Designing a nanobody against the Pam3 plug gp18 domain

An isoleucine near the start of the target chain stands out at this site: its backbone hydrogen-bonds to two nanobody residues while a third rests against it. The target is a cyanophage baseplate Pam3 plug gp18 domain-containing protein from Alphaproteobacteria. All structures and binding outcomes here are computed, and none has been checked by experiment.

Target sequence: MATIIPFNQSPTANFQFEATFDGKSYIVIVTWNLFGQRFYVNIYDTTGVLILSMPMIGSPDTKDISLTAGYFTTKLVYRVKSNNFEVI

Starting nanobody: QVQLQESGGGLVQPGGSLRLSCAASGFTISDYTMGWFRQAPGKEREFVAASSGSGRVKNYADSVKGRFTISTDNAKNTVYLQMNSLNSGDTAVYYCAANSDKDRVINEESEVNYWGQGTQVTVSS

The two are predicted to dock like this:
């Protein structure tokens, strides 16, 4: 069962939410990367240690391209059409 | 019948802390997305915090990140908002909110199905 988080940009802060991956809490922060000229998804543990950072690759409605692949069994997916994140 | 009852509001000094409670009846809070909104005089009601039914995802307004924490006690069917480092900008009526879709985190008031009556929080200047 997916948990849906609408993606909203703010002029004053990066988009951020707290999510549980593999039974532990993490902080997800979406940033604009000037060198890549695209959004990056960055996941930190609760002590502020960066766990992973990768381009915000979108998924079609029919396929899960997990942004946490190789790090967590819990999936984090960004849906392009609906502009939502999903935690699966 | 769904009811939400807030408590814990009051007068607090700047820099102080306050914990709001929202006791729910007529439904199980883990089957709903729960959240908090607030309304200052003369302003629109704004999102503060929300948690998915499982607690797996939580979202906070930019103005409260790092200072406020939403949590639940399923045994008491109660949602809490721990408010730390309060300042005058936090003065408002705080409303408990619920949406029947436990898997969609609320961040707009149009998504709220049920509201509490509100509890006043006043931070002295």
């Amino acid at each position: 069962m997916a948990t849906i988080i609408p993606f909203n940009q703010s002029p004053t802060a990066n988009f951020q939410f707290e999510a549980t991956f593999d039974g532990k809490s993490y902080i997800v922060i979406v940033t604009w990367n000037l060198f890549g000229q695209r959004f990056y998804v960055n996941i930190y543990d609760t002590t502020g240690v960066l766990i992973l950072s990768m381009p915000m690759i979108g998924s079609p409605d029919t396929k899960d391209i997990s942004l946490t692949a190789g790090y967590f069994t819990t999936k984090l997916v960004y849906r392009v059409k609906s502009n939502n994140f999903e935690v699966i | 019948q769904v009811q939400l009852q807030e408590s814990g509001g009051g007068l607090v000094q700047p820099g102080g802390s306050l914990r709001l409670s929202c006791a729910a009846s007529g439904f199980t809070i883990s089957d709903y997305t729960m959240g908090w909104f607030r309304q200052a005089p003369g302003k629109e009601r704004e999102f503060v915090a929300a948690s998915s039914g499982s607690g797996r995802v939580k979202n906070y307004a930019d103005s409260v990140k790092g200072r406020f924490t939403i949590s639940t006690d399923n045994a008491k069917n109660t949602v809490y908002l721990q408010m730390n480092s309060l300042n005058s900008g936090d003065t408002a009526v705080y409303y408990c909110a619920a949406n029947s879709d436990k898997d969609r985190v609320i961040n707009e008031e149009s998504e709220v199905n049920y509201w509490g009556q509100g509890t006043q929080v006043t931070v002295s200047s």

Numbering runs sequentially along each chain, with no antibody scheme. In the nanobody's CDR3, D103 and V105 pair with the backbone of that isoleucine, I4, and R104 lies against it. In CDR2, R56 and K58 pair with the backbones of target T20 and E18, while V57 sits against target T3, I5 and V87. Each variant is built on and compared with the reference, the best design so far.

What does R56K do in CDR2?

Prediction: binding is less likely, by the model. Arginine hydrogen-bonds to target T3 and the backbones of M1 and V87, whereas lysine engages only T20. The charge is unchanged, which suggests that arginine's reach and multiple hydrogen-bond donors are what count.

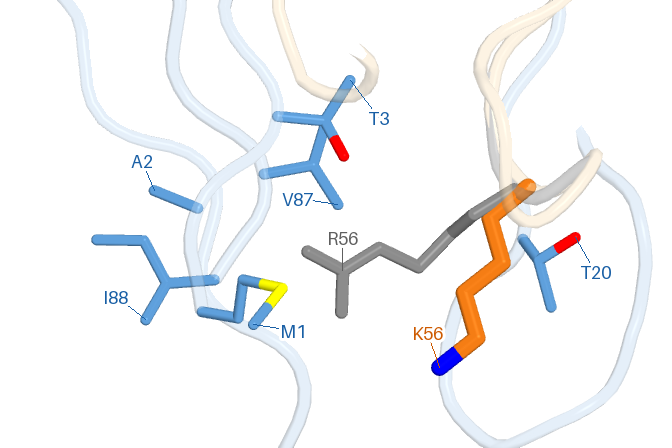
R56K near target M1, T3, T20 and V87, with the old side chain gray, the new one orange and target residues blue. Only one of the repeated predictions is pictured each time, with dashes for its possible hydrogen bonds; only those that persist from model to model count as bonds in the text.

What about R56K+K102R+D103G, which also alters CDR3?

Prediction: affinity falls sharply in the model, which finds no reliable pose. K102 has no stable target contact in the reference, but D103 pairs with target I4. Glycine may loosen that stretch of backbone and compound the loss of R56, though the substitutions' effects cannot be separated.

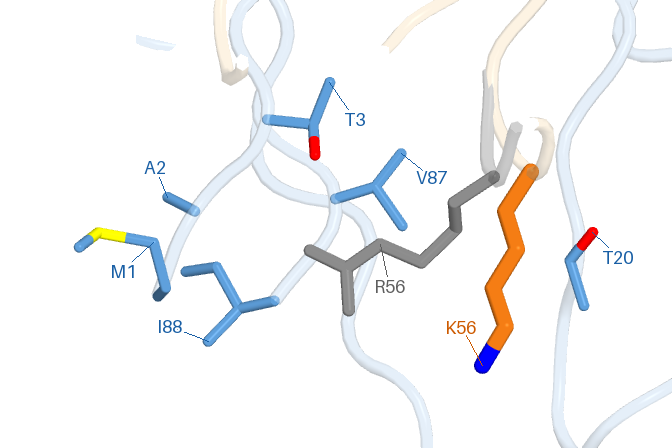
The R56K substitution beside target M1, T3, T20 and V87.

How does N107F fare in CDR3?

Prediction: the variant is much less likely to bind. Asparagine only grazes target P6 and N8, and with phenylalanine the nanobody cannot be placed with confidence. A large, rigid ring may not fit here.

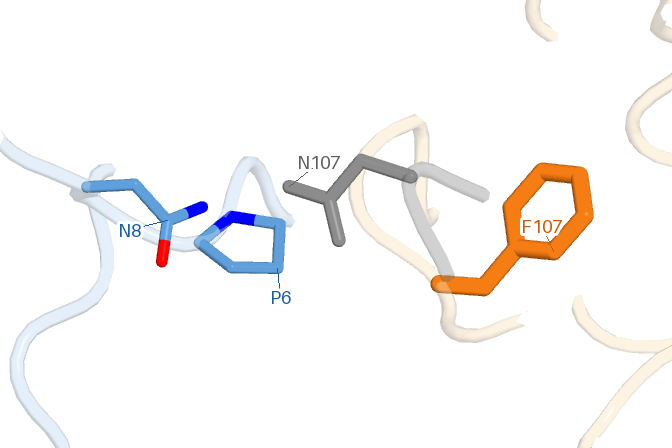
N107F beside target P6 and N8.

What follows from R104Q+V105P+E108Y, all in CDR3?

Prediction: computed affinity drops steeply, and the pose becomes uncertain. In the reference, R104 and V105 both engage target I4, while E108 has no lasting partner. Proline lacks an amide hydrogen and could break the backbone pairing, although either companion substitution may contribute.

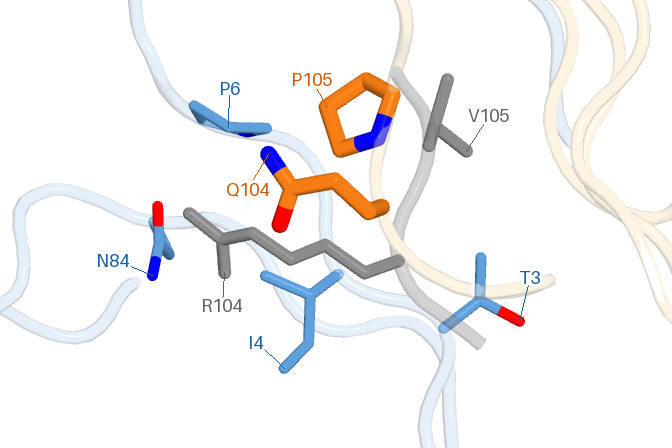
V105P and R104Q with target T3, I4, P6 and N84.

How does the nanobody respond to R56F+N107K?

Prediction: binding becomes far less likely, with no dependable complex to inspect. Phenylalanine cannot supply the side-chain hydrogen bonds of R56, and lysine puts a charge where N107 skims target P6 and N8. Either could be responsible.

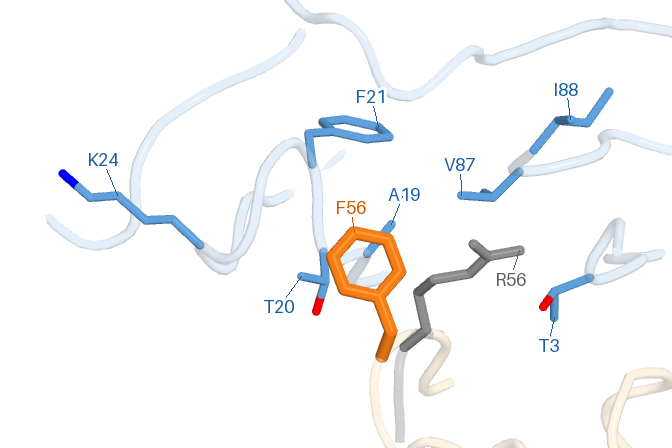
R56F among target T3, T20, F21 and V87.

What happens with S52D+N59M in CDR2, together with N99S in CDR3?

Prediction: modelled affinity rises, and this variant becomes the reference. Where serine only brushed target T3, D52 presses against it and forms a hydrogen bond, as suits a carboxylate beside a hydroxyl. N59 scarcely reached target Q16 and F17, but M59 lays a flexible, nonpolar chain against F15 and F17. Nanobody K65 also gains a hydrogen bond to target Q16. Position 99 makes no stable contact either way, so the CDR2 pair is the likelier cause, though nothing isolates it.

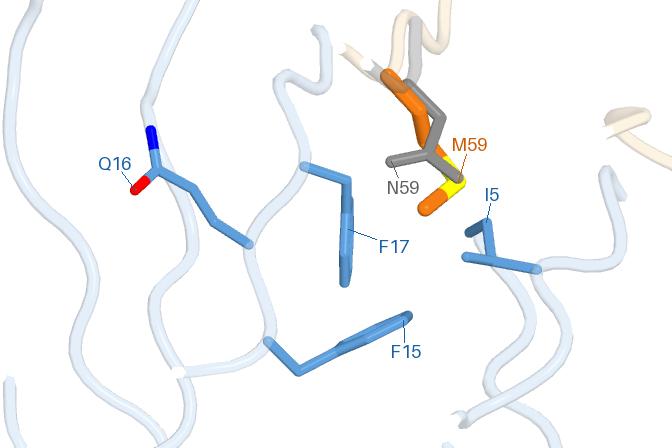
N59M with target I5, F15, Q16 and F17.

What is the effect of V57F+K58Q in CDR2?

Prediction: the variant is far less likely to bind, and its placement is unresolved. V57 fits against target T3, I5 and V87, while K58 lies along target E18. Phenylalanine may overfill the valine's space, and glutamine removes a positive charge beside an acidic residue.

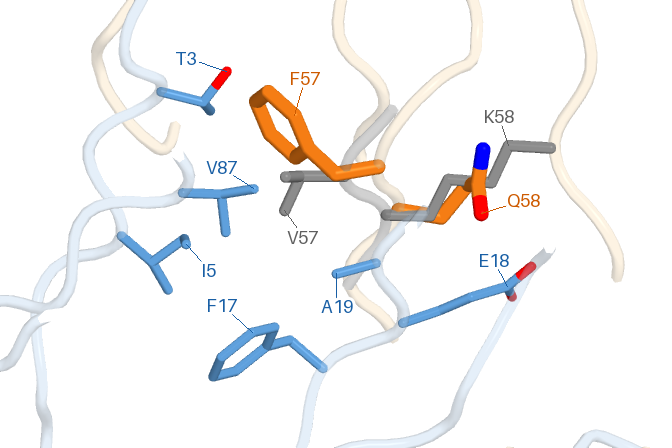
V57F and K58Q near target T3, I5, E18 and V87.

What comes of making CDR3 more hydrophobic with K102L+D103V+N107L?

Prediction: expected affinity is about level, so the reference stays. V103 keeps the backbone bond to target I4 and adds packing against M1 and I4. L107 settles on target P6, while L102, like lysine, hardly reaches M1. Nanobody R104 loses its contact with I4, which may cancel the gains.

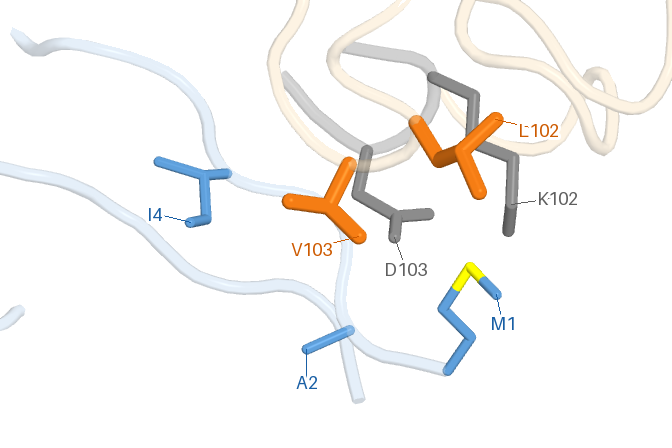
D103V and K102L beside target M1, A2 and I4.

What if D52G+R104G removes a side chain from each of CDR2 and CDR3?

Prediction: modelled affinity falls a long way, and no trustworthy pose emerges. In the reference, D52 hydrogen-bonds to target T3, and R104 lies across I4 and P6. Glycine offers neither side chain and makes both loops more flexible, so several causes are plausible.

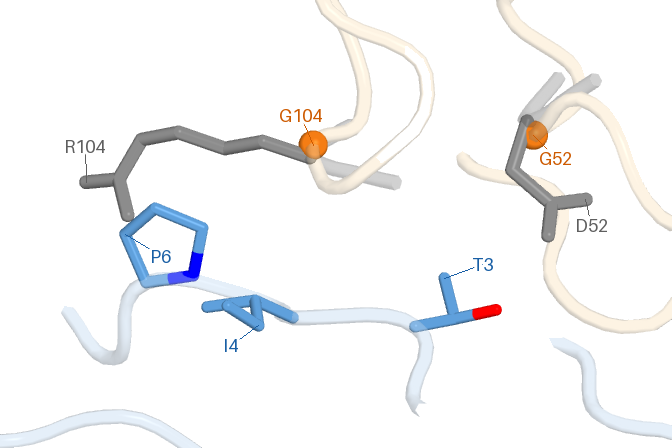
R104G and D52G with target T3, I4 and P6.

What does D52R do by itself?

Prediction: binding is much less likely, and the model cannot settle on a complex. A short acceptor for target T3 becomes a long, positive donor. Since the original serine allowed a pose, excess size or reversed charge seems a better explanation than the missing hydrogen bond alone.

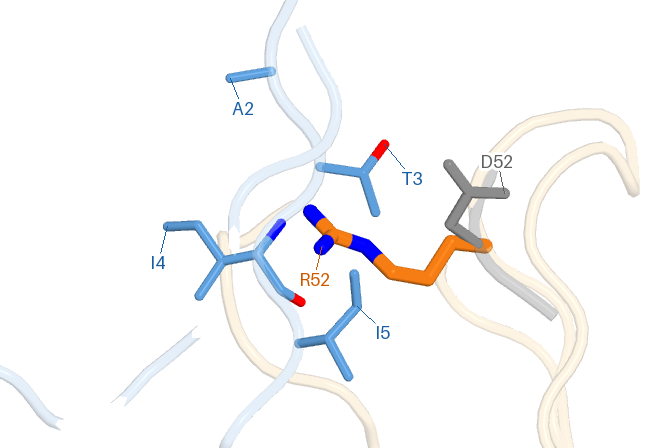
D52R beside target A2, T3, I4 and I5.

How does G53A, next door in CDR2, turn out?

Prediction: the variant is more likely to bind and takes over as the reference. Neither residue holds a contact with the target. Elsewhere, nanobody M59 gains packing against target I5, and N107 now rests on target P6 and hydrogen-bonds to its backbone. Alanine may act indirectly by restricting the loop's shape.

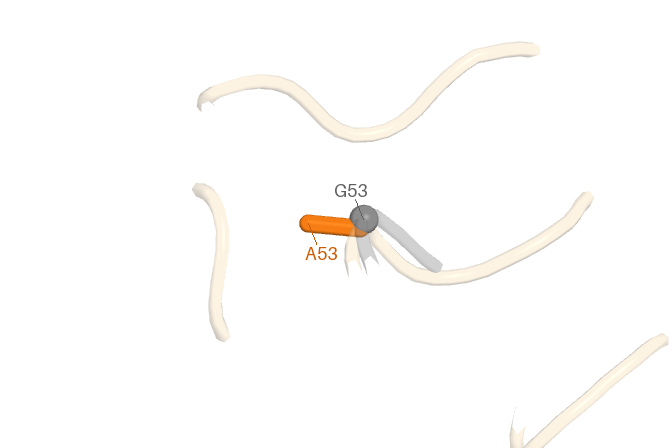
G53A, with no target residue near enough to be drawn.

What results from D52Y+G55V+K102R?

Prediction: there is a large fall in computed affinity, with no convincing pose. Tyrosine replaces the aspartate bonded to target T3, while G55 and K102 only skim target T20 and M1 in the reference. Crowding at 52 would agree with D52R, but valine might also distort the CDR2 turn.

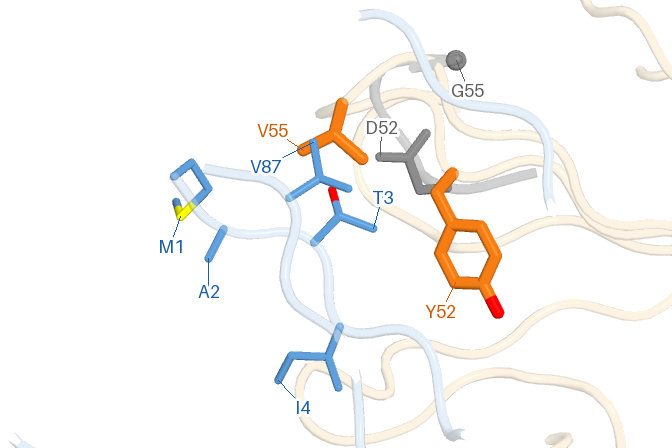
D52Y and G55V near target M1, T3, I4 and V87.

Where does N107S+E111Y in CDR3 lead?

Prediction: affinity rises in the model, and both substitutions enter the reference. Serine gives up asparagine's hydrogen bond and packing at target P6, and nanobody M59 loses its contact with target I5. However, Y111 lies against P6, which glutamate hardly reached. Aromatic rings pack well on proline, so this may outweigh the losses, though neither substitution is tested alone.

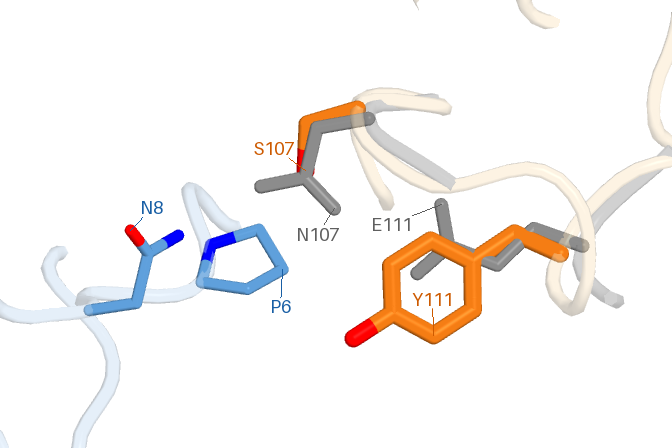
N107S and E111Y beside target P6 and N8.

What does M59E+Y111F change?

Prediction: the nanobody is far less likely to bind. Methionine's packing against target F15 gives way to glutamate's glancing contacts with I5, F15 and Q16, and F111 does not keep tyrosine's hold on target P6. A charge probably suits the nonpolar patch poorly, so the result cannot be pinned on the missing tyrosine hydroxyl.

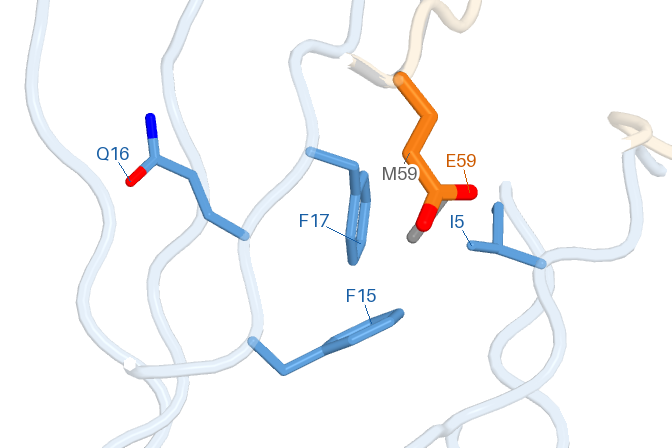
M59E with target I5, F15, Q16 and F17.

What about lengthening a CDR3 side chain with D103E?

Prediction: computed affinity is essentially unchanged, and the reference keeps aspartate. Glutamate preserves the backbone bond to target I4 and adds packing there. Together with the earlier valine, this suggests that position 103 contributes mainly through its backbone.

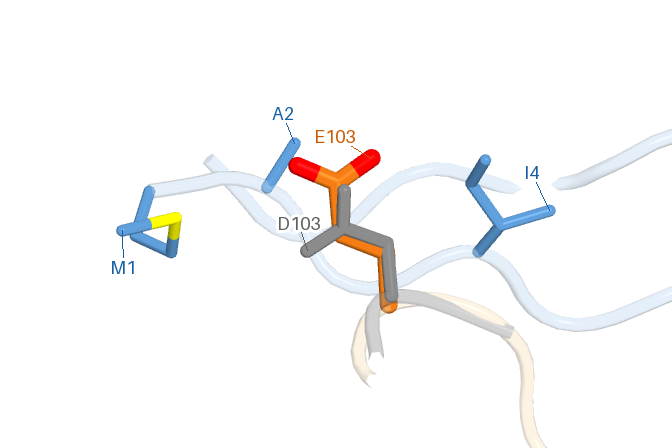
D103E beside target M1, A2 and I4.

How does K58R+R104S compare with the reference?

Prediction: expected affinity falls heavily. R58 keeps the backbone pairing with target E18, adds packing and a salt bridge there, and hydrogen-bonds to target S25. Yet S104 only grazes target I4, where arginine covered I4 and P6. Nanobody Y111 also loses P6, and R56 trades part of its contact with target T20 for a bond to T3. The lost CDR3 packing plausibly costs more than the new polar contacts return, although neither substitution is isolated.

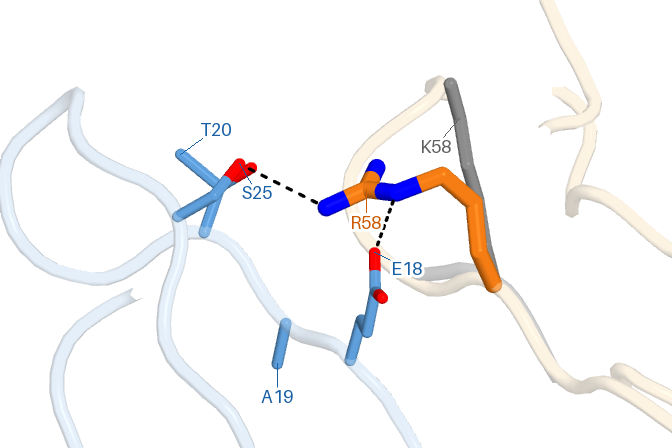
K58R with target E18, A19, T20 and S25.

What happens when S107A removes a hydroxyl from CDR3?

Prediction: binding is less likely, by the model, so serine stays. Its light touch on target P6 disappears with alanine. So faint a contact does not really explain the result, and the hydroxyl may instead help shape the loop.

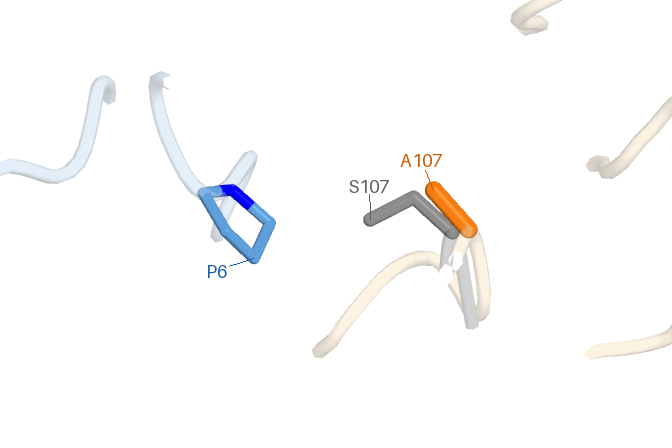
S107A beside target P6.

The best design overall is S52D+G53A+N59M+N99S+N107S+E111Y. Its predicted affinity is far above that of the starting nanobody, and its interface is modelled with confidence.

Final nanobody: QVQLQESGGGLVQPGGSLRLSCAASGFTISDYTMGWFRQAPGKEREFVAASDASGRVKMYADSVKGRFTISTDNAKNTVYLQMNSLNSGDTAVYYCAASSDKDRVISEESYVNYWGQGTQVTVSS

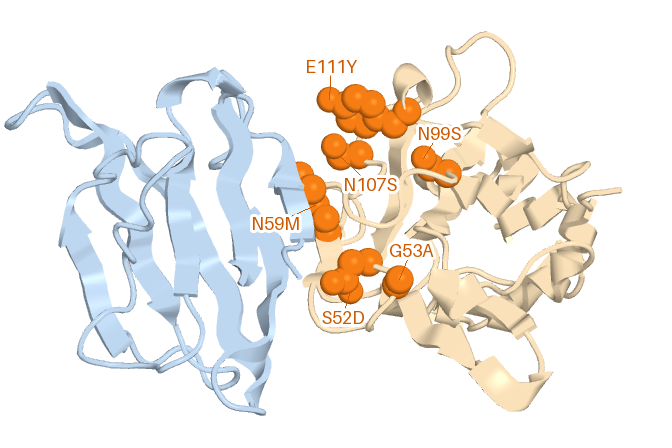
The final complex, with the target pale blue, the nanobody pale orange and side chains that differ from the start as orange spheres.

The predictions favor a binder that pairs its backbone with two target strands: nanobody positions 103 and 105 with I4, and positions 56 and 58 with T20 and E18. In CDR2, they favor a short hydrogen-bond acceptor at 52 for target T3, alanine over glycine at 53, and arginine over lysine at 56. The best design also keeps a compact valine at 57 against target T3, I5 and V87, and a nonpolar methionine at 59 against F15. Framework Y60, D62 and K65 extend the interface to target E18, A13 and Q16, respectively.

In CDR3, the favored arrangement has a long arginine at 104 across target I4 and P6, tyrosine at 111 against P6, and serine rather than alanine at 107, with some freedom at 103. The clearest things to avoid are arginine at 52 and phenylalanine at 107. With less certainty, because they come from combined substitutions, the predictions also argue against aromatic rings at 52, 56 and 57, a negative charge at 59, a shorter side chain at 104, and glycine or proline in the stretch that pairs with target I4.